Engineer: The target is serine-threonine kinase receptor-associated protein, and the binder is a nanobody directed at a patch of its loops and strands. Numbering runs sequentially along each chain, with no antibody scheme.

Target sequence: ARLTIDLIAGHSSAIKKSLWCNDDSQILSAAEDKTVRLWDSRSMEEVKTLTFDTSVSSMEYLADGETLVITYGKTIAFYNALSLDLIKTVEAPAPINSASLHPEKDFFVAGGDDFKLYKFDYSTKEELESYKGHFGPVHCVRFSPDGELYASGSEDGTLRLWQTAVGKTYGLWKCVLPEDLGTENSEQLYSSTPEIKA

Starting nanobody: QVQLVESGGGLVQAGGSLRLSCAASGFSVSTNSMGWYRQAPGKQRELVAAIMDDGDLIYADFVKGRFTISRGNAKNTVYLQMNSLSVEDTAVYYCATYMQPSPSEKPQFYWGQGTQVTVSS

Predicted complex (target, then binder):
């Protein structure tokens, strides 16, 4: 029996993201060396490398296993998830930190450093709308599995929920730390200045 | 040099009102998004309201129409009018902006020192 298999020295800088893909037969990794690499999970050999001109900001592997979404700089790139062949790219008006493709593959949403959320038509690549609602860079966006809603998270400390089909719906959720959940009415933690504990 | 100075806090009875001010220097409030945060003892700092550089407004759900953010561009000042205050509104209120002061610096939040609001029942 083995607890670990091996150390793989494939990336030349910090690895920031990894995920299983292709029915758990492969692993994707993204690193600060500006590459995304595909590994065979049995042989642990590098199958393919994608090279970018900046560090990747996000990856989304769609649930149907067909499309991989990668963001870097101002670019939102769509790949065939099996072959890693590029399908298309779209350029946003500002740097993008996260993007999500609607499950029906008719449009996608993206958010980034200009505080905005963008909605793009997937086939034409045209910007359909942009939304304001965050007071800080948008760091993450994700469609719900059924595509009825999507969520965005921001440096401003808020999470917003948006309706996909009908205008925007504003909902702000307070970020809740584990200690907040356990300390109601019996607070024993010392009060501190704005420095935040991890 | 970016500076934000809050004023207008104090002690007020529940149901009362206060108007907070944030005087900015080193940049223009008319061309930058501005926000108010608050932090109650033992709690995380949370967004209360923001006015975006194009004038669009953001309010936290707990505001429920009670607070109004506005700009005084001639005074380079941002205001928070707080009505129908309750004990849950007791906190230190901070003015903030997220900006990049120069191309060689990373963008970050800039904060004032805060003003205490205490709502008594």
């Amino acid at each position: 029996a083995r607890l670990t298999i091996d150390l793989i020295a494939g990336h030349s800088s910090a690895i920031k993201k990894s995920l299983w893909c292709n029915d758990d037969s492969q692993i994707l990794s993204a690193a600060e060396d500006k590459t995304v690499r595909l590994w065979d999970s049995r042989s642990m050999e590098e199958v393919k490398t994608l090279t970018f001109d900046t560090s990747v900001s996000s990856m989304e592997y769609l649930a149907d296993g067909e499309t991989l979404v990668i963001t870097y700089g101002k670019t939102i790139a769509f790949y065939n998830a099996l072959s890693l062949d590029l399908i298309k790219t779209v350029e946003a008006p500002a740097p993008i930190n996260s993007a999500s493709l609607h499950p029906e593959k008719d449009f996608f949403v993206a958010g980034g450093d200009d505080f905005k959320l963008y909605k793009f038509d997937y086939s034409t690549k045209e910007e359909l709308e942009s939304y304001k609602g965050h007071f800080g860079p948008v760091h993450c966006v994700r469609f719900s599995p059924d595509g009825e809603l999507y969520a965005s998270g921001s440096e401003d400390g808020t999470l917003r929920l948006w309706q996909t089909a009908v205008g925007k719906t504003y909902g702000l959720w307070k970020c809740v730390l584990p200690e907040d959940l356990g300390t109601e009415n019996s607070e024993q933690l010392y009060s501190s200045t704005p420095e935040i504990k991890a | 040099q970016v500076q934000l100075v809050e004023s207008g806090g104090g002690l007020v009875q529940a149901g009362g009102s206060l108007r907070l001010s944030c005087a900015a220097s080193g940049f223009s409030v008319s061309t930058n998004s501005m926000g108010w945060y608050r932090q109650a003892p033992g709690k995380q700092r949370e967004l209360v309201a923001a006015i975006m550089d194009d004038g669009d407004l953001i309010y936290a759900d707990f505001v429920k129409g009670r607070f109004t953010i506005s700009r005084g561009n001639a005074k380079n000042t941002v205001y928070l009018q707080m009505n129908s205050l309750s004990v849950e509104d007791t906190a230190v209120y901070y003015c903030a902006t997220y900006m990049q002061p120069s191309p060689s610096e990373k963008p970050q939040f800039y904060w004032g020192q805060g003003t205490q609001v205490t709502v008594s029942s």

What does the site look like?

Analyst: Each effect rests on a model's rating of a predicted interface, so structures and outcomes are both computed, not measured. The target's Phe135 lies among nanobody residues Ser33, Tyr37, Leu47, Ala50, Met52 and Phe109. Around it, the target offers nonpolar Phe115 and Pro137, acidic Glu155 and Asp156, and Lys132, which forms salt bridges with the nanobody's Asp54 and Asp56.

Engineer: Each step mutates the parent sequence, meaning the best design so far. What does Asp56Thr/Phe109His do?

Analyst: Predicted affinity is about the same, and the parent sequence stays. In CDR2, Thr56 gives up the salt bridge to target Lys132, while the nanobody's Asp53 gains one as the binder repositions. In CDR3, His109 keeps the contacts with target Phe135 and Glu155 and adds a hydrogen bond to the Phe135 backbone. Gains and losses may cancel.

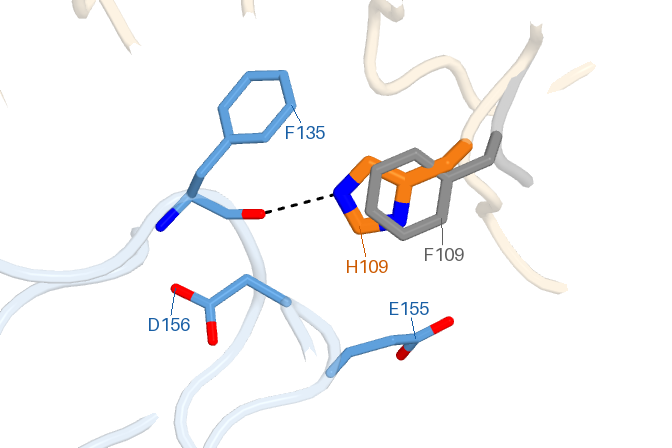
Phe109His beside target Phe135, Glu155 and Asp156, with the old side chain gray, the new one orange and target residues blue. Throughout, dashed lines are the polar contacts of just the one model drawn; only those that persist from model to model count as bonds in the text.

Engineer: And Asp54Glu/Ala96Leu?

Analyst: Predicted affinity decreases sharply. Asp54 in CDR2 pairs with target Lys132, and Ala96 in CDR3 just grazes target Phe135, but the variant has no reliable placement. Either longer side chain might fit poorly.

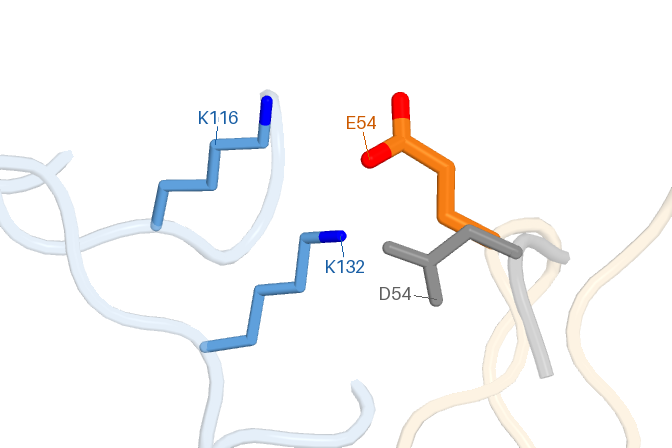
Asp54Glu near target Lys116 and Lys132, overlaid on the parent's pose.

Engineer: What about Tyr98Arg, in CDR3?

Analyst: It is expected to reduce affinity greatly. The tyrosine rests against target Phe115, Pro137 and Glu155, whereas arginine yields no convincing complex. Although it could in principle pair with the glutamate, this partly nonpolar surface probably suits a ring better.

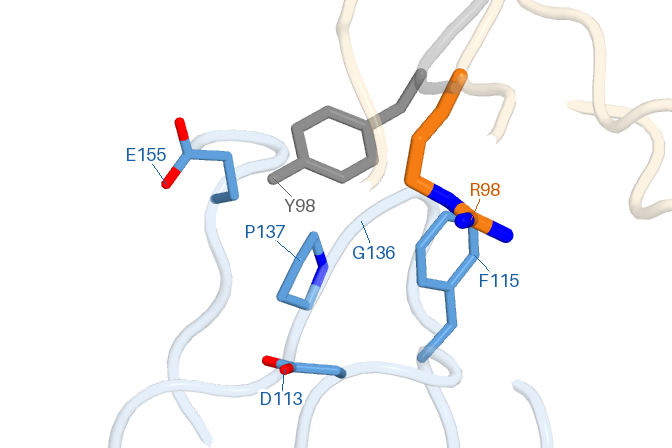
Tyr98Arg on the parent's pose, with target Phe115, Pro137 and Glu155.

Engineer: How does Phe109Tyr fare?

Analyst: Predicted affinity increases, and this becomes the parent sequence. The ring still meets target Phe135 and Glu155, and in an adjusted pose the residue also hydrogen-bonds to the backbone of Phe135 and Asp156. The added hydroxyl plausibly supplies polar anchoring without sacrificing aromatic contact.

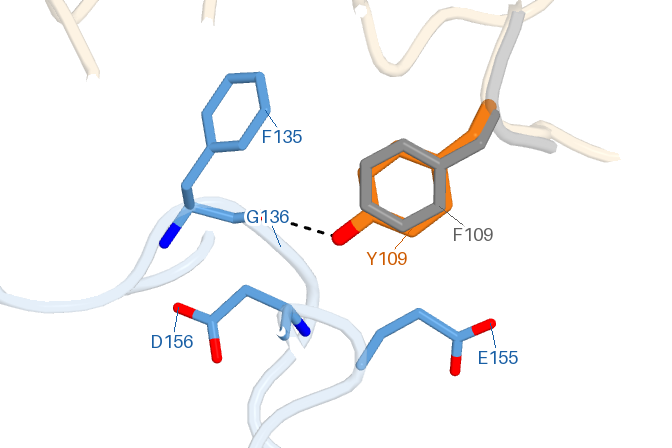
Phe109Tyr with target Phe135, Gly136, Glu155 and Asp156.

Engineer: What comes of Ser33Asp/Thr97His?

Analyst: The pair is expected to enhance affinity and is carried forward. In CDR1, Ser33 touches only target Phe135, while Asp33 also reaches Phe115 and forms a salt bridge with Lys132. CDR3 position 97 only skims Phe135 before and after. The nanobody resettles, bringing its Met52 against target Lys132 and its Ala96 against Phe135. The new charge pair is an appealing explanation, but this step cannot separate the mutations.

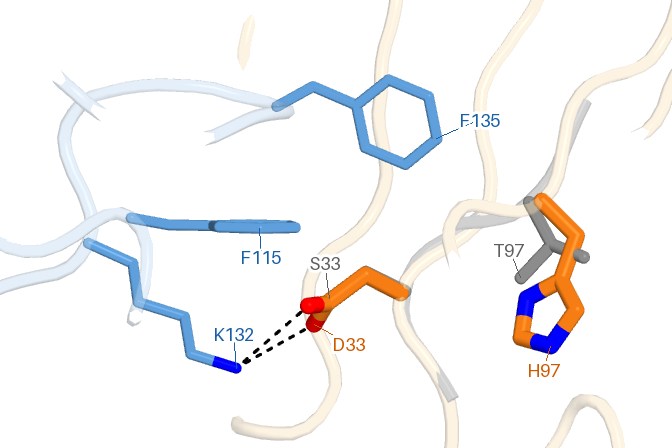
Ser33Asp/Thr97His with target Phe115, Lys132 and Phe135.

Engineer: What happens with His97Thr/Tyr109Phe?

Analyst: There is a large decrease in predicted affinity, with no dependable binding mode. Phenylalanine lacks the hydroxyl that likely links Tyr109 to the target backbone, while His97's slight contact explains little. This variant is simply the starting nanobody plus Asp33, so that aspartate appears to need support from one or both of the other mutations.

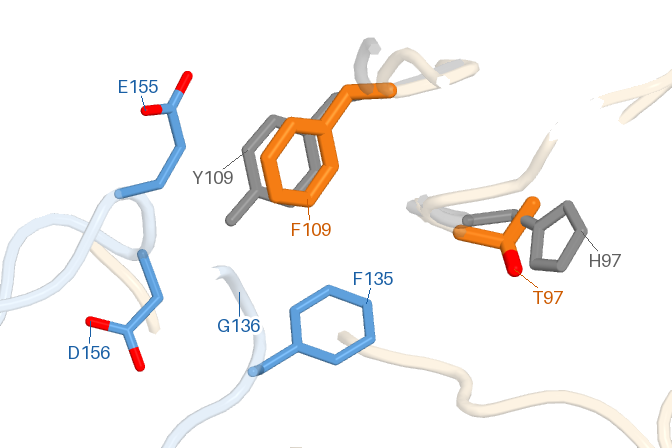
His97Thr/Tyr109Phe on the parent's pose, with target Phe135, Glu155 and Asp156.

Engineer: And Asp56Phe/Ala96Arg?

Analyst: Predicted affinity falls steeply. Asp56 has no stable target contact in the parent sequence, whereas Phe56 leans on target Lys132. Arg96, like alanine, touches target Phe135. However, the nanobody moves: its Asp33 loses Phe115 and the Lys132 salt bridge, which passes to Asp54. A bulky charge beside Phe135 may force that rearrangement, though Phe56 could contribute.

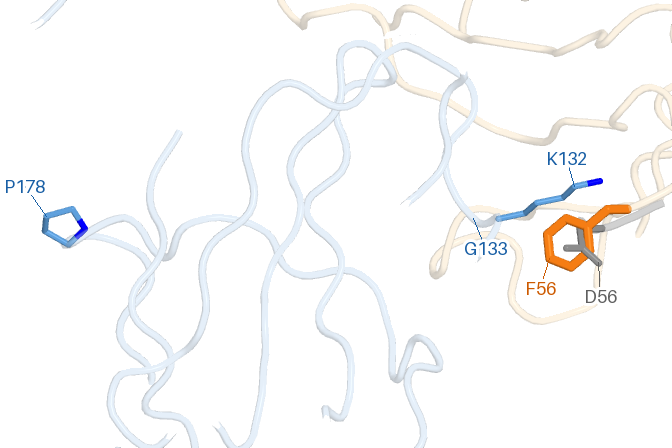
Asp56Phe with target Lys132, Gly133 and Pro178.

Engineer: What does Asp33Thr do alone?

Analyst: It is expected to reduce affinity severely, and the complex becomes uncertain. Aspartate contacts target Phe115 and Phe135 and pairs with Lys132, which neutral threonine cannot do through charge. Since serine supports a pose in earlier designs, threonine's branched shape may also matter.

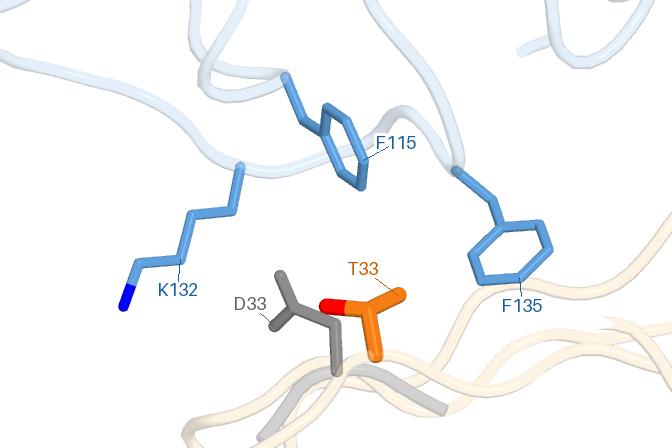
Asp33Thr with target Phe115, Lys132 and Phe135.

Engineer: How about Asp56Thr/Ile58Leu, both in CDR2?

Analyst: Predicted affinity increases, giving a new parent sequence. Ile58 touches target His134, and Leu58 reaches Gly133 as well in a shifted pose. Thr56 brushes target Lys132, where the aspartate has no lasting contact. Leucine's different branching may follow this loop better, but neither mutation is tested alone.

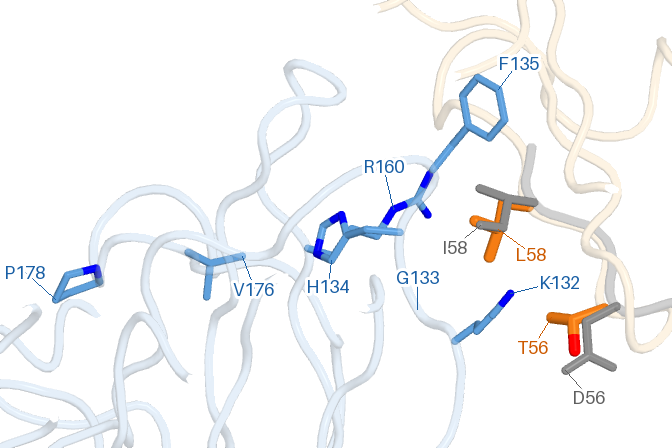
Asp56Thr/Ile58Leu with target Lys132, Gly133, His134 and Arg160.

Engineer: What is the effect of Leu58Asp/Tyr109Ser?

Analyst: Modelled affinity drops a long way, and no trustworthy pose emerges. A charge replaces the leucine lying along target Gly133 and His134, and serine removes the ring that meets Phe135 and Glu155. Either loss could be responsible.

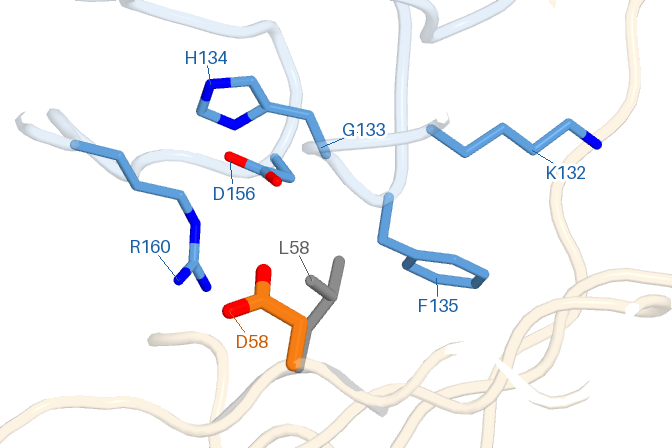
Leu58Asp on the parent's pose, near target Gly133, His134 and Arg160.

Engineer: And Ala50Trp/Met52Tyr, in CDR2?

Analyst: These are expected to reduce affinity markedly. Ala50 sits against target Phe135, and flexible Met52 spans Phe115, Lys132 and Phe135. The variant cannot be placed reliably, perhaps because the rigid rings crowd the space Phe135 occupies.

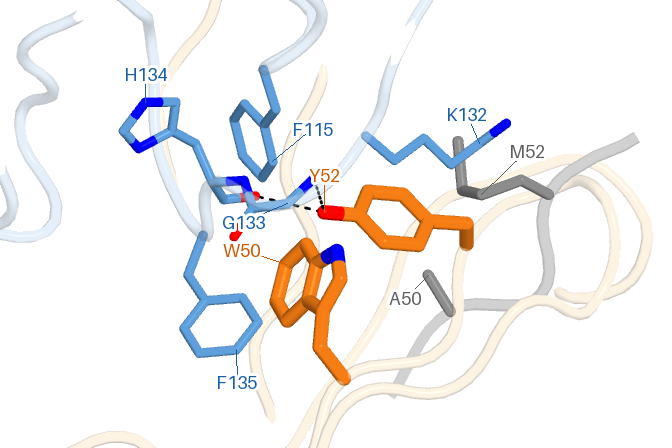
Ala50Trp/Met52Tyr with target Phe115, Lys132 and Phe135.

Engineer: What about Gly35Tyr/Met52Tyr?

Analyst: Predicted affinity again decreases greatly, without a credible complex. Gly35 in CDR1 lies at the edge of contact with target Phe135, so a tyrosine there may obstruct it. This step and the previous one both replace Met52, which could equally account for both losses.

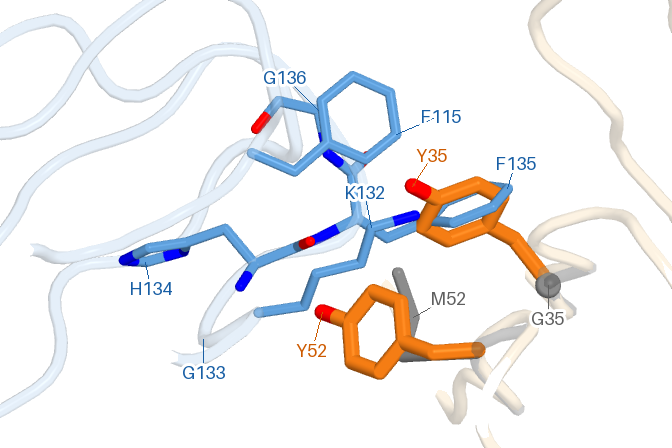
Gly35Tyr/Met52Tyr on the parent's pose, with target Phe115, Lys132 and Phe135.

Engineer: How does Ala96Met do?

Analyst: A large loss of affinity is predicted. Alanine contacts target Phe135, while methionine leaves the binding mode unresolved. Both are nonpolar, so size is the likely problem, consistent with the paired mutations that put leucine or arginine here.

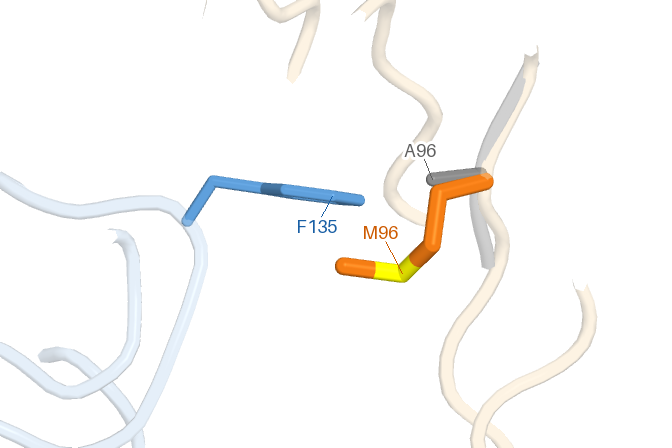
Ala96Met beside target Phe135, overlaid on the parent's pose.

Engineer: What follows from Leu58Tyr/Tyr109Leu?

Analyst: Predicted affinity decreases substantially. Position 58 trades target Gly133 and His134 for Arg160. Leu109 loses the backbone hydrogen bonds and the Glu155 contact, and scarcely reaches Phe135. In the displaced nanobody's framework, Tyr37 loses its hydrogen bond to target Asp156 and Leu47 leaves target Thr158, so the disturbance extends beyond the mutated positions.

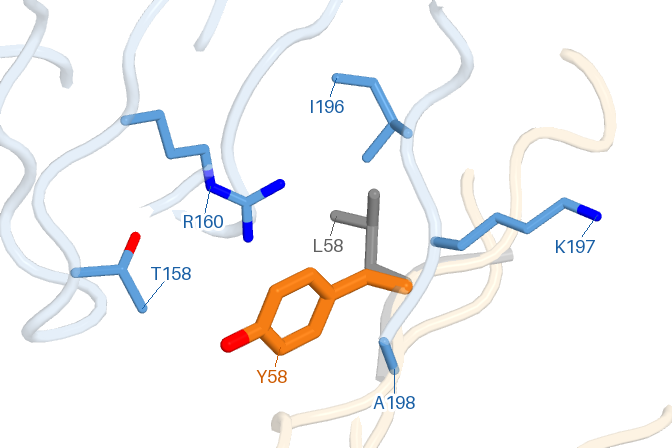
Leu58Tyr with target Thr158, Arg160 and Ile196.

Engineer: And Tyr109Thr by itself?

Analyst: It is expected to reduce affinity strongly. Tyrosine's contacts with target Phe135, Glu155 and Asp156 disappear, and threonine makes no consistent replacement. The nanobody's Tyr37 also loses its backbone hydrogen bond, and new contacts elsewhere do not compensate. A hydroxyl apparently needs the ring's reach to be useful here.

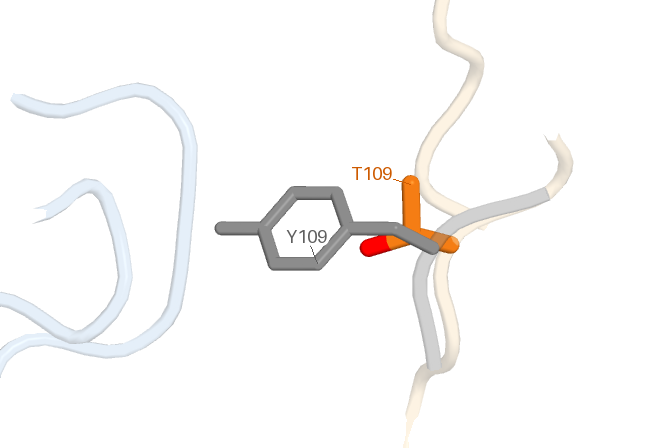
Tyr109Thr, with no target residue close enough to be drawn.

Engineer: What does Ala50Asp/Tyr98Met give?

Analyst: Much lower predicted affinity, and no well-defined complex. Aspartate puts a charge where alanine meets target Phe135, while methionine removes the ring lying against target Phe115 and Pro137. Both are plausible costs, and their shares are unknown.

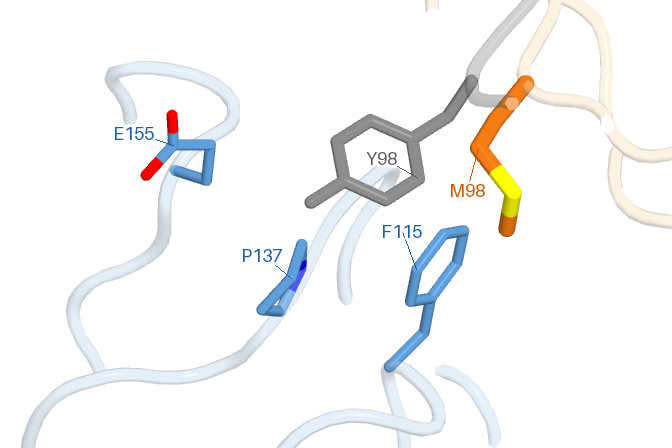
Tyr98Met on the parent's pose, with target Phe115, Pro137 and Glu155.

Engineer: Which design comes out best overall?

Analyst: The one carrying Ser33Asp/Asp56Thr/Ile58Leu/Thr97His/Phe109Tyr. Its predicted affinity is far above the starting nanobody's, although confidence in the modelled interface is moderate.

Final sequence: QVQLVESGGGLVQAGGSLRLSCAASGFSVSTNDMGWYRQAPGKQRELVAAIMDDGTLLYADFVKGRFTISRGNAKNTVYLQMNSLSVEDTAVYYCAHYMQPSPSEKPQYYWGQGTQVTVSS

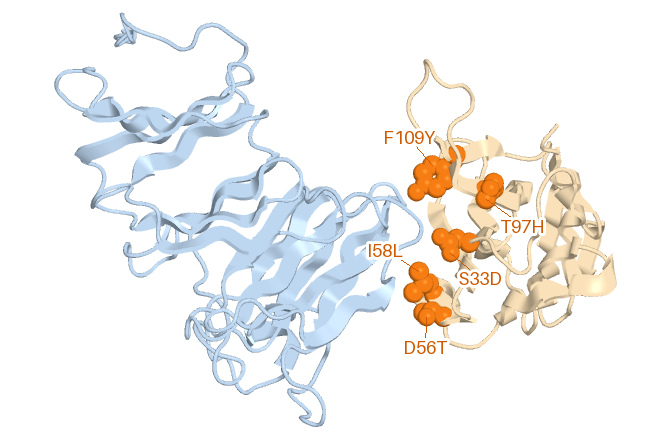
The whole final complex, with the target pale blue, the nanobody pale orange and side chains that differ from the start as orange spheres.

Engineer: So what does this target want from a binder?

Analyst: The predictions favor a close enclosure of target Phe135, lined by the nanobody's Tyr37, Leu47, Ala50, Met52 and Ala96. At binder position 109 they prefer tyrosine, which combines ring contact with hydrogen bonds to the target backbone, and at 98 they favor keeping tyrosine against target Phe115 and Pro137. Target Lys132 is met by the binder's acidic Asp33 and Asp53, with Asp33 favored in the company of His97 and Tyr109. Leu58, introduced with Thr56, covers target Gly133 and His134.

They argue against enlarging the binder's Ala96, putting threonine at 33, or replacing the rings at 98 and 109 with nonaromatic side chains. Bulky rings at 35, 50, 52 and 58, and negative charge at 50 or 58, also look unfavorable, though that evidence comes only from paired mutations.